Scientist: The target is thioredoxin domain-containing protein 8, from Boreoeutheria, possibly a single domain of it: MVEILKDMNEFKTFLQAAGHKLVVVEFSAKWCGPCQRMYPIFHAMSLQYQNVFFANVDVDASPDLAESCHIRAIPTFQMFKKKEKVNLFSRIKRIICCYRSGFVVKQIYEFCGADGKKLEEKIKQLM

The starting design is a minibinder of 64 residues: GLTYEQRRELLADLIDAARRHRRAAERSSGRDREYHQRQYREAKELARRVLDENDREARARAAQ

Computed backbone of the complex, before any changes:
């Protein structure tokens, strides 16, 4: 239910596989206490919200991916969704994938901190 | 002591430093590798402490 992503290719493939569904990516590290508190909560959400795609990136194991995603705090949760492509989005918002059908996968929300209530509220809002 | 915002900026710097030293260790050998591995461990340990303090403060604020 929670996919481990190790590099940008896996990250893009995962975003593509989600289609129009919400994608939630947790950035964490094994030495991070708040991240460890969130692991069982994040896993439980992945079982409860089966129409949402959940992934984890370990910033120590995948430092280049974490840097490409501009991670400056952990845990960080980034949320992505397929959106209609407009030229201005590629300049204004983080665009992860471009699709030939006039759609892109865009980061639509981000927050930092081990706040499970906030995470679930945003998943419900954005799914 | 440091404020919550100052600890947040310190955390970002420590995460960046840990990342840089890990990469430098991967490209190094001998004493240089050992130096970078030590810096990586120290940056992680300090980051862990800063994270725990900010997490405690954030949870205390949410309980108010």
């Amino acid at each position: 239910m929670v996919e481990i992503l190790k590099d940008m290719n896996e990250f893009k493939t995962f975003l593509q596989a989600a289609g129009h569904k919400l994608v939630v990516v947790e950035f964490s590290a094994k030495w991070c206490g708040p991240c460890q508190r969130m692991y069982p909560i994040f896993h439980a959400m992945s079982l409860q919200y089966q129409n949402v795609f959940f992934a984890n990136v370990d910033v120590d194991a995948s430092p280049d991916l974490a840097e490409s995603c501009h991670i400056r705090a952990i845990p960080t949760f980034q949320m992505f969704k397929k959106k209609e492509k407009v030229n201005l989005f590629s300049r204004i918002k983080r665009i992860i994938c471009c699709y030939r059908s006039g759609f892109v996968v865009k980061q639509i929300y981000e927050f930092c901190g081990a706040d499970g209530k906030k995470l679930e509220e945003k998943i419900k809002q954005l799914m | 002591g440091l404020t919550y915002e100052q600890r947040r900026e310190l955390l970002a710097d420590l995460i960046d430093a840990a990342r840089r030293h890990r990469r430098a260790a991967e490209r190094s050998s001998g004493r240089d590798r050992e130096y970078h591995q030590r810096q990586y461990r120290e940056a992680k340990e300090l980051a862990r402490r800063v994270l725990d303090e900010n997490d405690r403060e954030a949870r205390a604020r949410a309980a108010q």

Where do they meet?

Colleague: On the binder's first helix, Glu9 and Ala12 meet target Arg72, Ile15 rests on target Ala73, and Arg19, Arg22 and Arg23 face the target's acidic Asp60, Asp64 and Glu67. On the second helix, Lys44, Ala47 and Arg48 lie against target Trp31, Leu51 touches target Cys32, Pro34 and Ile74, and Asp55 pairs with target Arg37. All structures and outcomes here reflect a computed view of the interface, not a laboratory measurement.

Scientist: What does mutating binder Ile15 to Phe do?

Colleague: Computed binding goes up sharply, and this becomes the baseline. Isoleucine touches only target Ala73, whereas the phenyl ring also reaches Trp31, Ile71, Arg72 and Ile74. The broad ring probably covers nonpolar surface that isoleucine leaves exposed. Elsewhere, binder Asp16 and Arg22 gain salt bridges to target Arg72 and Asp64 respectively, while binder Arg22 and Tyr40 lose their hydrogen bonds to target Asp60.

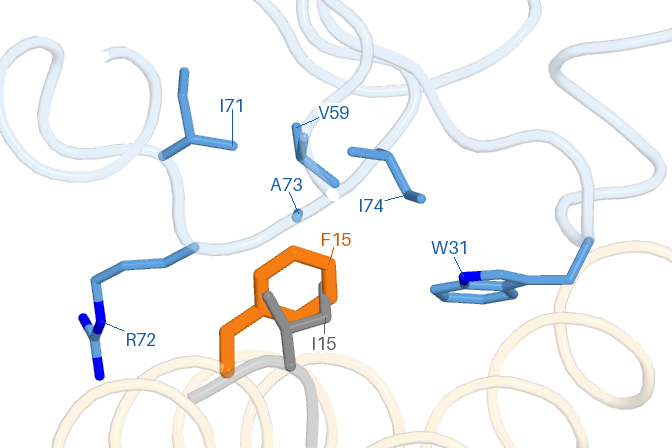
Binder Ile15 (gray) to Phe (orange), with target Trp31, Val59 and Ile71 through Ile74 in blue. Each close-up shows one of several predicted models, with close polar atoms joined by dashes; a bond that most other predictions lack is treated as absent in the text.

Scientist: With Phe15 in place, what about binder Ala12 to Leu?

Colleague: It is predicted to bind much more weakly, so alanine stays. Either side chain rests on target Arg72, but with leucine the neighbours on the first helix lose contacts: Leu11 with target Ala73, Asp13 with Arg72, and Phe15 with Trp31. A bulky hydrophobic group here may disturb how the helix sits on the target loop.

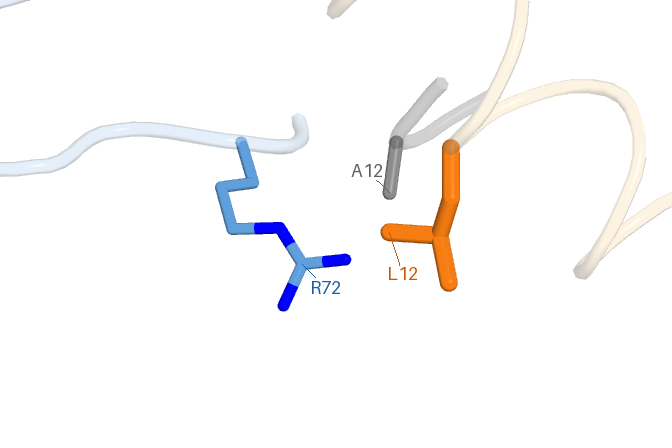
Binder Ala12 to Leu, beside target Arg72.

Scientist: On the second helix, how does Leu51 to Ile fare?

Colleague: The modelled interface improves, and Ile51 joins Phe15 in the baseline. The side chain keeps target Pro34 and Ile74 and trades Cys32 for Trp31. Meanwhile, binder Phe15 leaves Trp31, and binder Asp16 no longer lies against target Arg72, though their salt bridge persists. Isoleucine has leucine's volume but branches closer to the backbone, so the gain plausibly comes from a shape better matched to this hydrophobic patch.

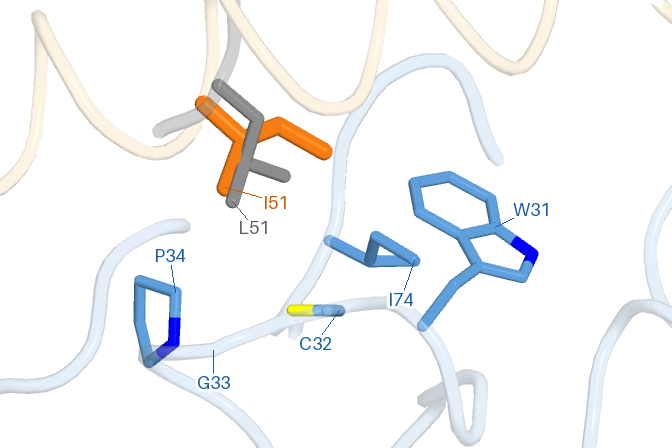
Binder Leu51 to Ile, with target Trp31, Cys32, Gly33, Pro34 and Ile74.

Scientist: What happens with binder Arg19 to Asn?

Colleague: Computed binding is about the same, and the baseline keeps arginine. Both residues touch target Glu67, but the shorter asparagine lacks the hydrogen bond to the backbone of target Ile71. That bond seems to add little, perhaps because water can satisfy the same groups.

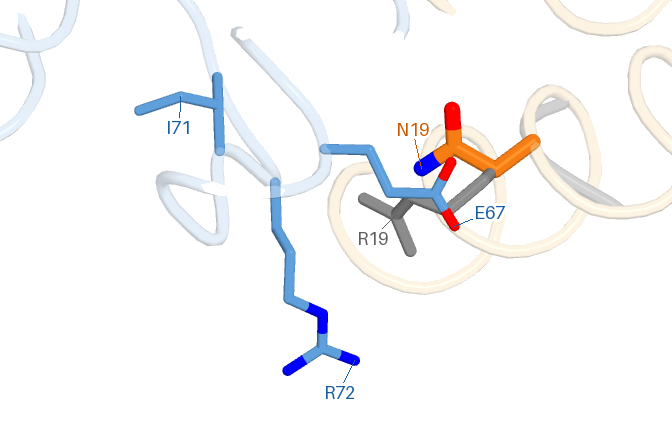
Binder Arg19 to Asn, near target Glu67, Ile71 and Arg72.

Scientist: And the step from binder Ile51 to Gly?

Colleague: It is predicted to destabilize the complex greatly, so Ile51 remains. Where isoleucine fits against target Trp31, Pro34 and Ile74, glycine only grazes Pro34. On the other helix, binder Leu11 loses target Ala73 and Phe15 loses target Ile71. Removing the side chain probably leaves a gap, and glycine's flexibility may also loosen the helix.

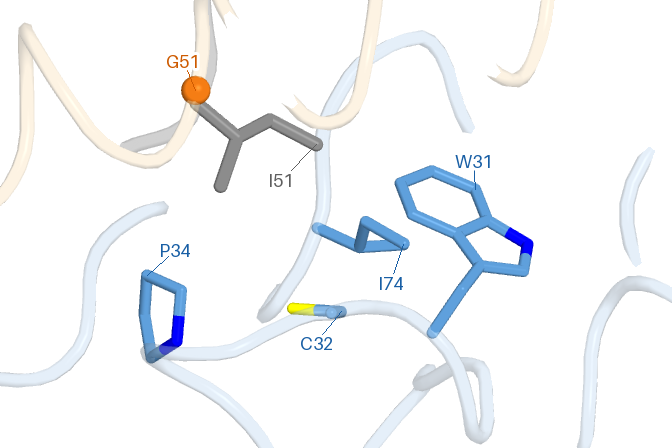
Binder Ile51 to Gly, with target Trp31, Cys32, Pro34 and Ile74.

Scientist: What comes of Ala18 to Met, on the binder's first helix?

Colleague: It comes out level in the prediction and is not kept. Alanine has no consistent partner on the target, and methionine just brushes Trp31, probably burying too little surface to matter. Binder Tyr40 gains a hydrogen bond to target Asp60 and binder Ala47 meets Trp31, without evident benefit.

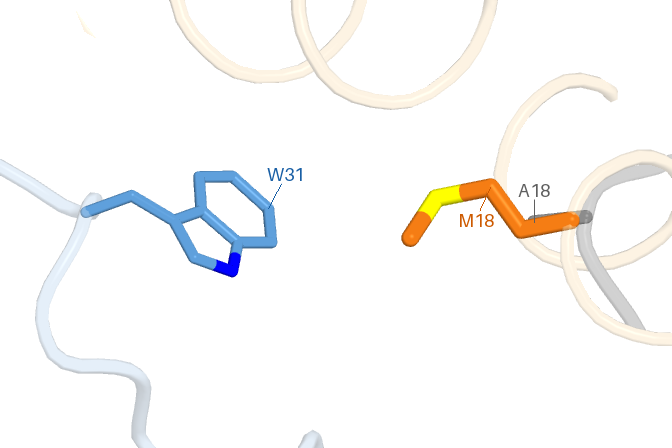
Binder Ala18 to Met, near target Trp31.

Scientist: How about binder Asp13 to Glu?

Colleague: Predicted binding hardly moves, so aspartate stays. It forms a salt bridge with target Arg72, while glutamate, with the same charge on a longer arm, makes only marginal contact. Binder Asp16 also pairs with that arginine, which may make the bridge from position 13 dispensable.

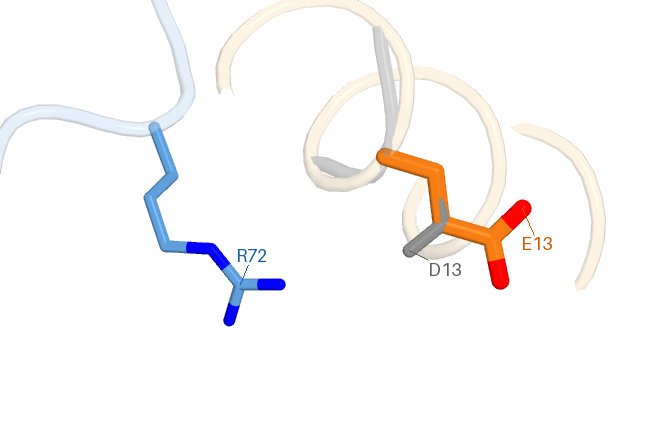
Binder Asp13 to Glu, beside target Arg72.

Scientist: And Asp13 to Asn at that same position?

Colleague: The prediction is essentially unchanged, as is the baseline. Asparagine is about the size of aspartate but neutral, and the salt bridge to target Arg72 dwindles to a faint touch. Together with the glutamate result, this suggests that neither the bridge nor the charge is needed here.

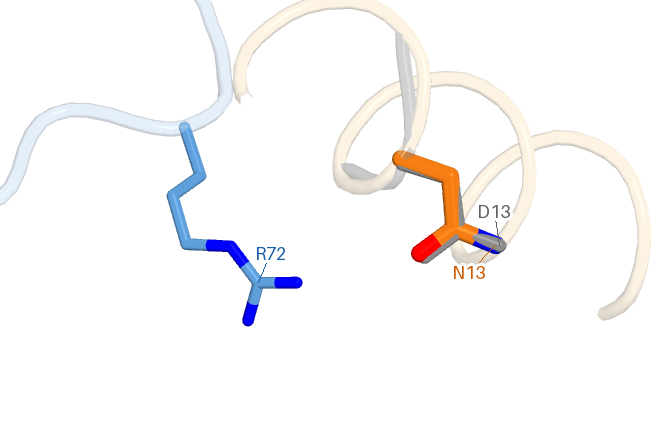
Binder Asp13 to Asn, with target Arg72.

Scientist: What does Arg59 to Gln do, toward the end of the binder's second helix?

Colleague: Computed binding holds steady, and Arg59 is retained. The arginine lies against target Arg37, putting positive charges close together, while glutamine scarcely reaches it. Relieving repulsion might be expected to help, but water may already screen these charges, or the lost contact may offset the relief.

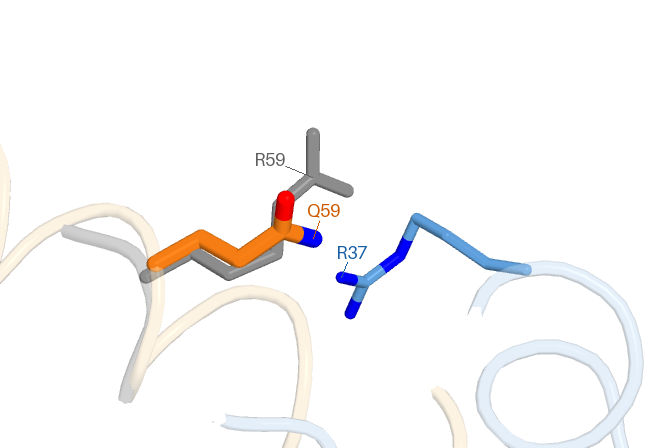
Binder Arg59 to Gln, near target Arg37.

Scientist: How does binder Arg48 to Phe turn out?

Colleague: It comes out far behind in the prediction and is dropped. Arginine lies against target Trp31; phenylalanine keeps that contact and adds target Ala29, while binder Asp13 loses its bridge to target Arg72. These contacts do not explain so large a fall. One possibility is that the tryptophan ring favors a flexible, positively charged partner over a rigid, neutral one.

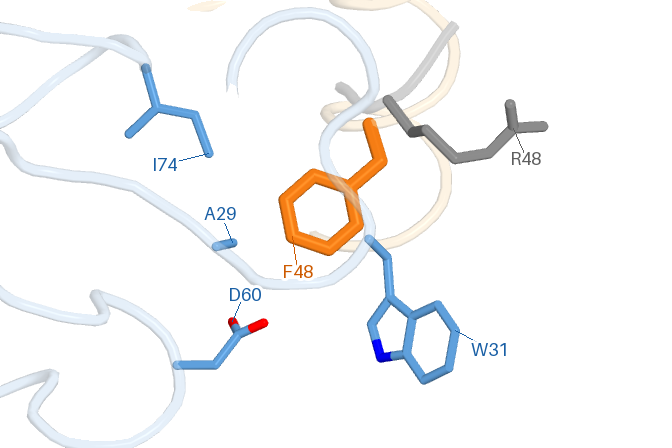
Binder Arg48 to Phe, with target Ala29, Trp31, Asp60 and Ile74.

Scientist: What about binder Ile51 to Ala?

Colleague: Computed binding goes down steeply, and the baseline keeps isoleucine. The variant cannot be placed reliably on the target, so its contacts are unknown. Alanine suits a helix well, which suggests that the trouble it shares with glycine is too little bulk to reach across target Trp31, Pro34 and Ile74.

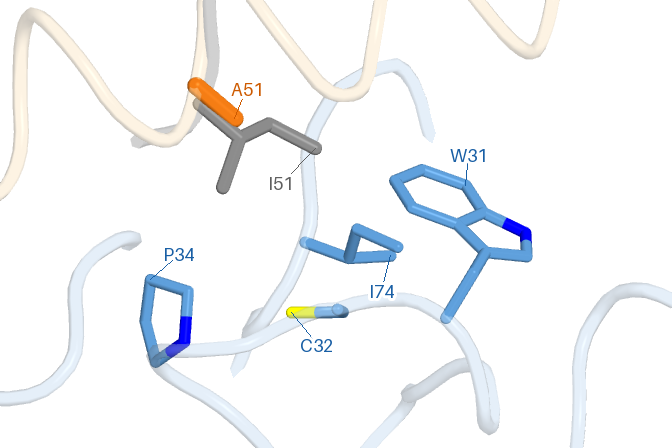
Binder Ile51 to Ala, with target Trp31, Cys32, Pro34 and Ile74.

Scientist: Back on the first helix, what does Ala12 to Trp give?

Colleague: The modelled interface deteriorates, so Ala12 stays. Tryptophan touches target Arg72 as alanine does, but binder Asp13 loses its salt bridge there, and binder Glu26 is no longer near the like charge of target Asp64. Neither change explains the result well, since that bridge appears dispensable. Nor does size alone, because tryptophan costs less than the smaller leucine. Hydrophobic bulk may simply suit these charged surroundings poorly.

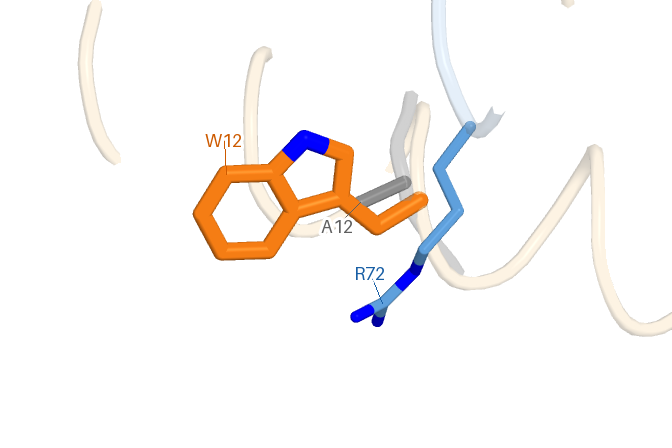
Binder Ala12 to Trp, beside target Arg72.

Scientist: What is the effect of Lys44 to Leu, on the binder's second helix?

Colleague: This variant is predicted to bind far more weakly and is set aside. In the baseline, Lys44 forms a salt bridge with target Asp60. With leucine, no dependable arrangement of the complex emerges. A nonpolar side chain cannot pair with that carboxylate, so the charge pair may help position the helix, though a single substitution cannot separate charge from shape.

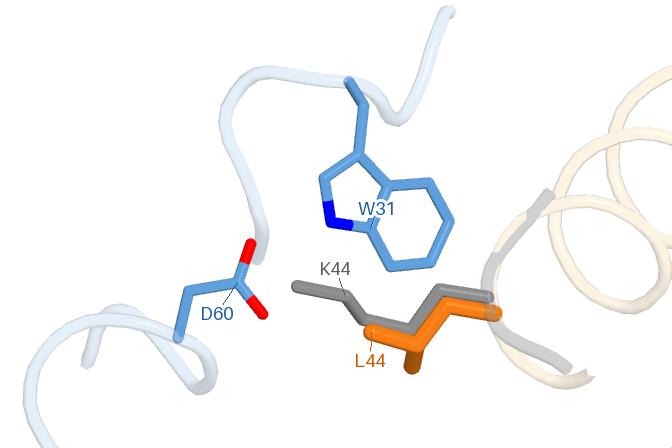
Binder Lys44 to Leu, laid onto the earlier design's pose, with target Trp31 and Asp60.

Scientist: And the mutation of binder Arg23 to Lys?

Colleague: It roughly ties with the baseline in the prediction and is not adopted. Arginine bridges to target Asp64 and Glu67, while lysine pairs with Glu67 alone. Binder Glu26 also ceases to sit near Asp64. Reduced repulsion might balance the lost bridge, or a positive charge near this acidic stretch may be enough.

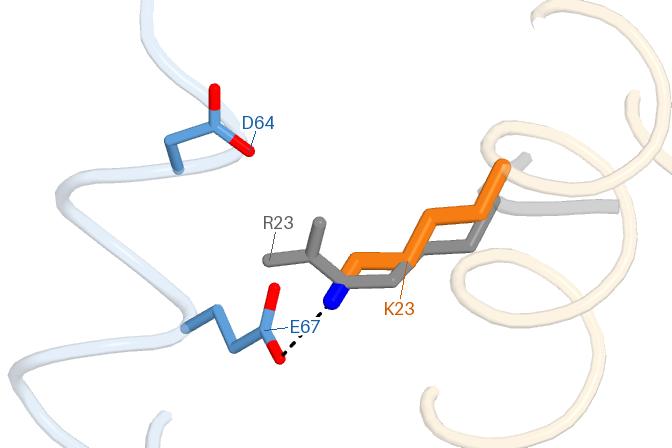
Binder Arg23 to Lys, facing target Asp64 and Glu67.

Scientist: Where does binder Phe15 to Val lead?

Colleague: The modelled interface deteriorates severely, so Phe15 stays. The ring spans target Ile71, Arg72, Ala73 and Ile74, whereas valine reaches only Arg72. Binder Asp13 also loses its salt bridge, and binder Glu26 its proximity to target Asp64. Like the starting isoleucine, valine is probably too short to cover this loop.

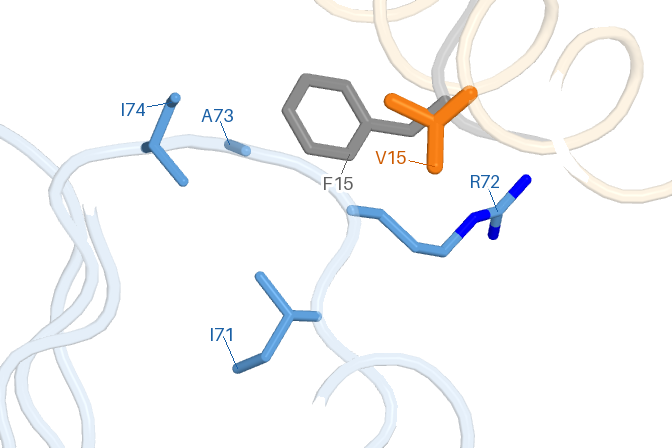
Binder Phe15 to Val, with target Ile71, Arg72, Ala73 and Ile74.

Scientist: Next door on the binder, how does Asp16 to Ser do?

Colleague: Computed binding goes down, and aspartate is kept. Its salt bridge with target Arg72 disappears, and serine finds no lasting contact. Binder Asp13 loses its bridge to Arg72 as well, so the likely cost is leaving that arginine without these acidic partners. Binder Tyr40 gains a hydrogen bond to target Asp60 and binder Glu26 is no longer close to target Asp64, but these changes apparently do not compensate.

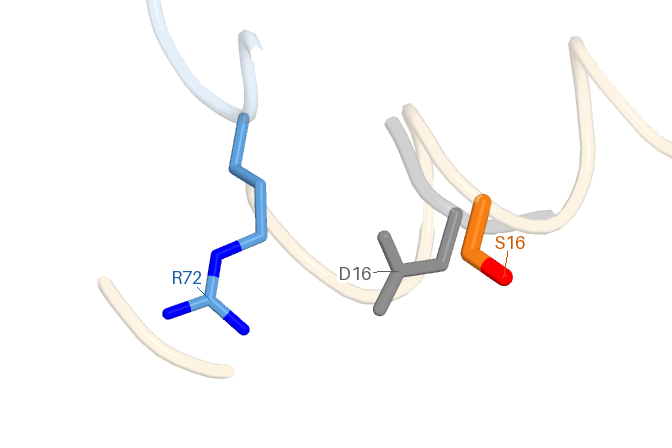
Binder Asp16 to Ser, near target Arg72.

Scientist: What about the step from binder Ala12 to Arg?

Colleague: Predicted binding stays much the same, and the baseline keeps alanine. The new arginine still rests against target Arg72, despite their like charges. Its flexible chain may let the charged tip stay in water, which could explain why it is tolerated where leucine and tryptophan are not.

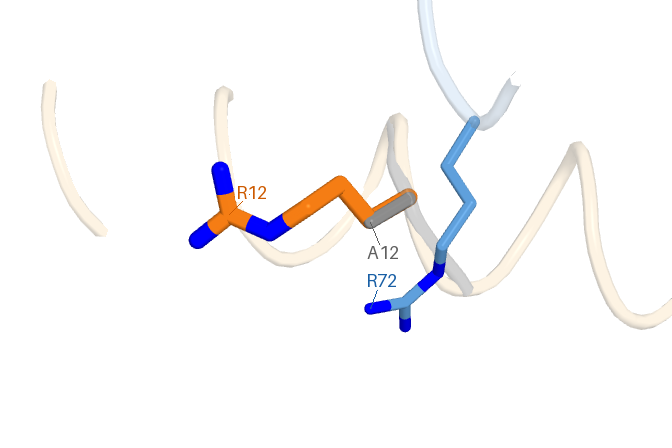
Binder Ala12 to Arg, beside target Arg72.

Scientist: Which design is best overall?

Colleague: The one carrying Ile15 to Phe and Leu51 to Ile. Its interface is modelled with confidence, and it is predicted to bind much more tightly than the start. Its sequence is: GLTYEQRRELLADLFDAARRHRRAAERSSGRDREYHQRQYREAKELARRVIDENDREARARAAQ

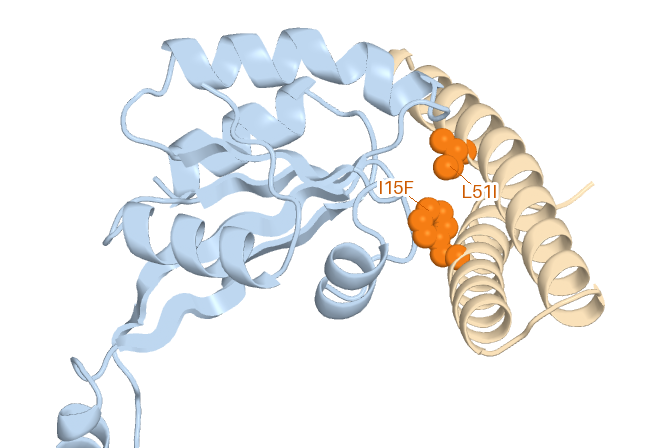
The whole final complex, with the target pale blue, the binder pale orange and the changed side chains, Phe15 and Ile51, as orange spheres.

Scientist: So what does this target want from a binder?

Colleague: The predictions favor a hydrophobic anchor on each helix. At binder position 15, that is an aromatic ring broad enough to span the target loop from Ile71 through Ile74. At position 51, it is a branched aliphatic side chain against target Trp31, Pro34 and Ile74, with isoleucine ahead of leucine. Around those anchors they favor charged binder residues: Asp16 paired with target Arg72, Lys44 with target Asp60, and Arg48 against target Trp31.

Binder positions 13, 18, 19, 23 and 59 tolerate the substitutions tried, so not every modelled salt bridge or hydrogen bond matters. What the predictions disfavor is shrinking either anchor, removing the acid at 16, replacing the positive residues at 44 or 48 with hydrophobic ones, and putting hydrophobic bulk at 12, where alanine is enough.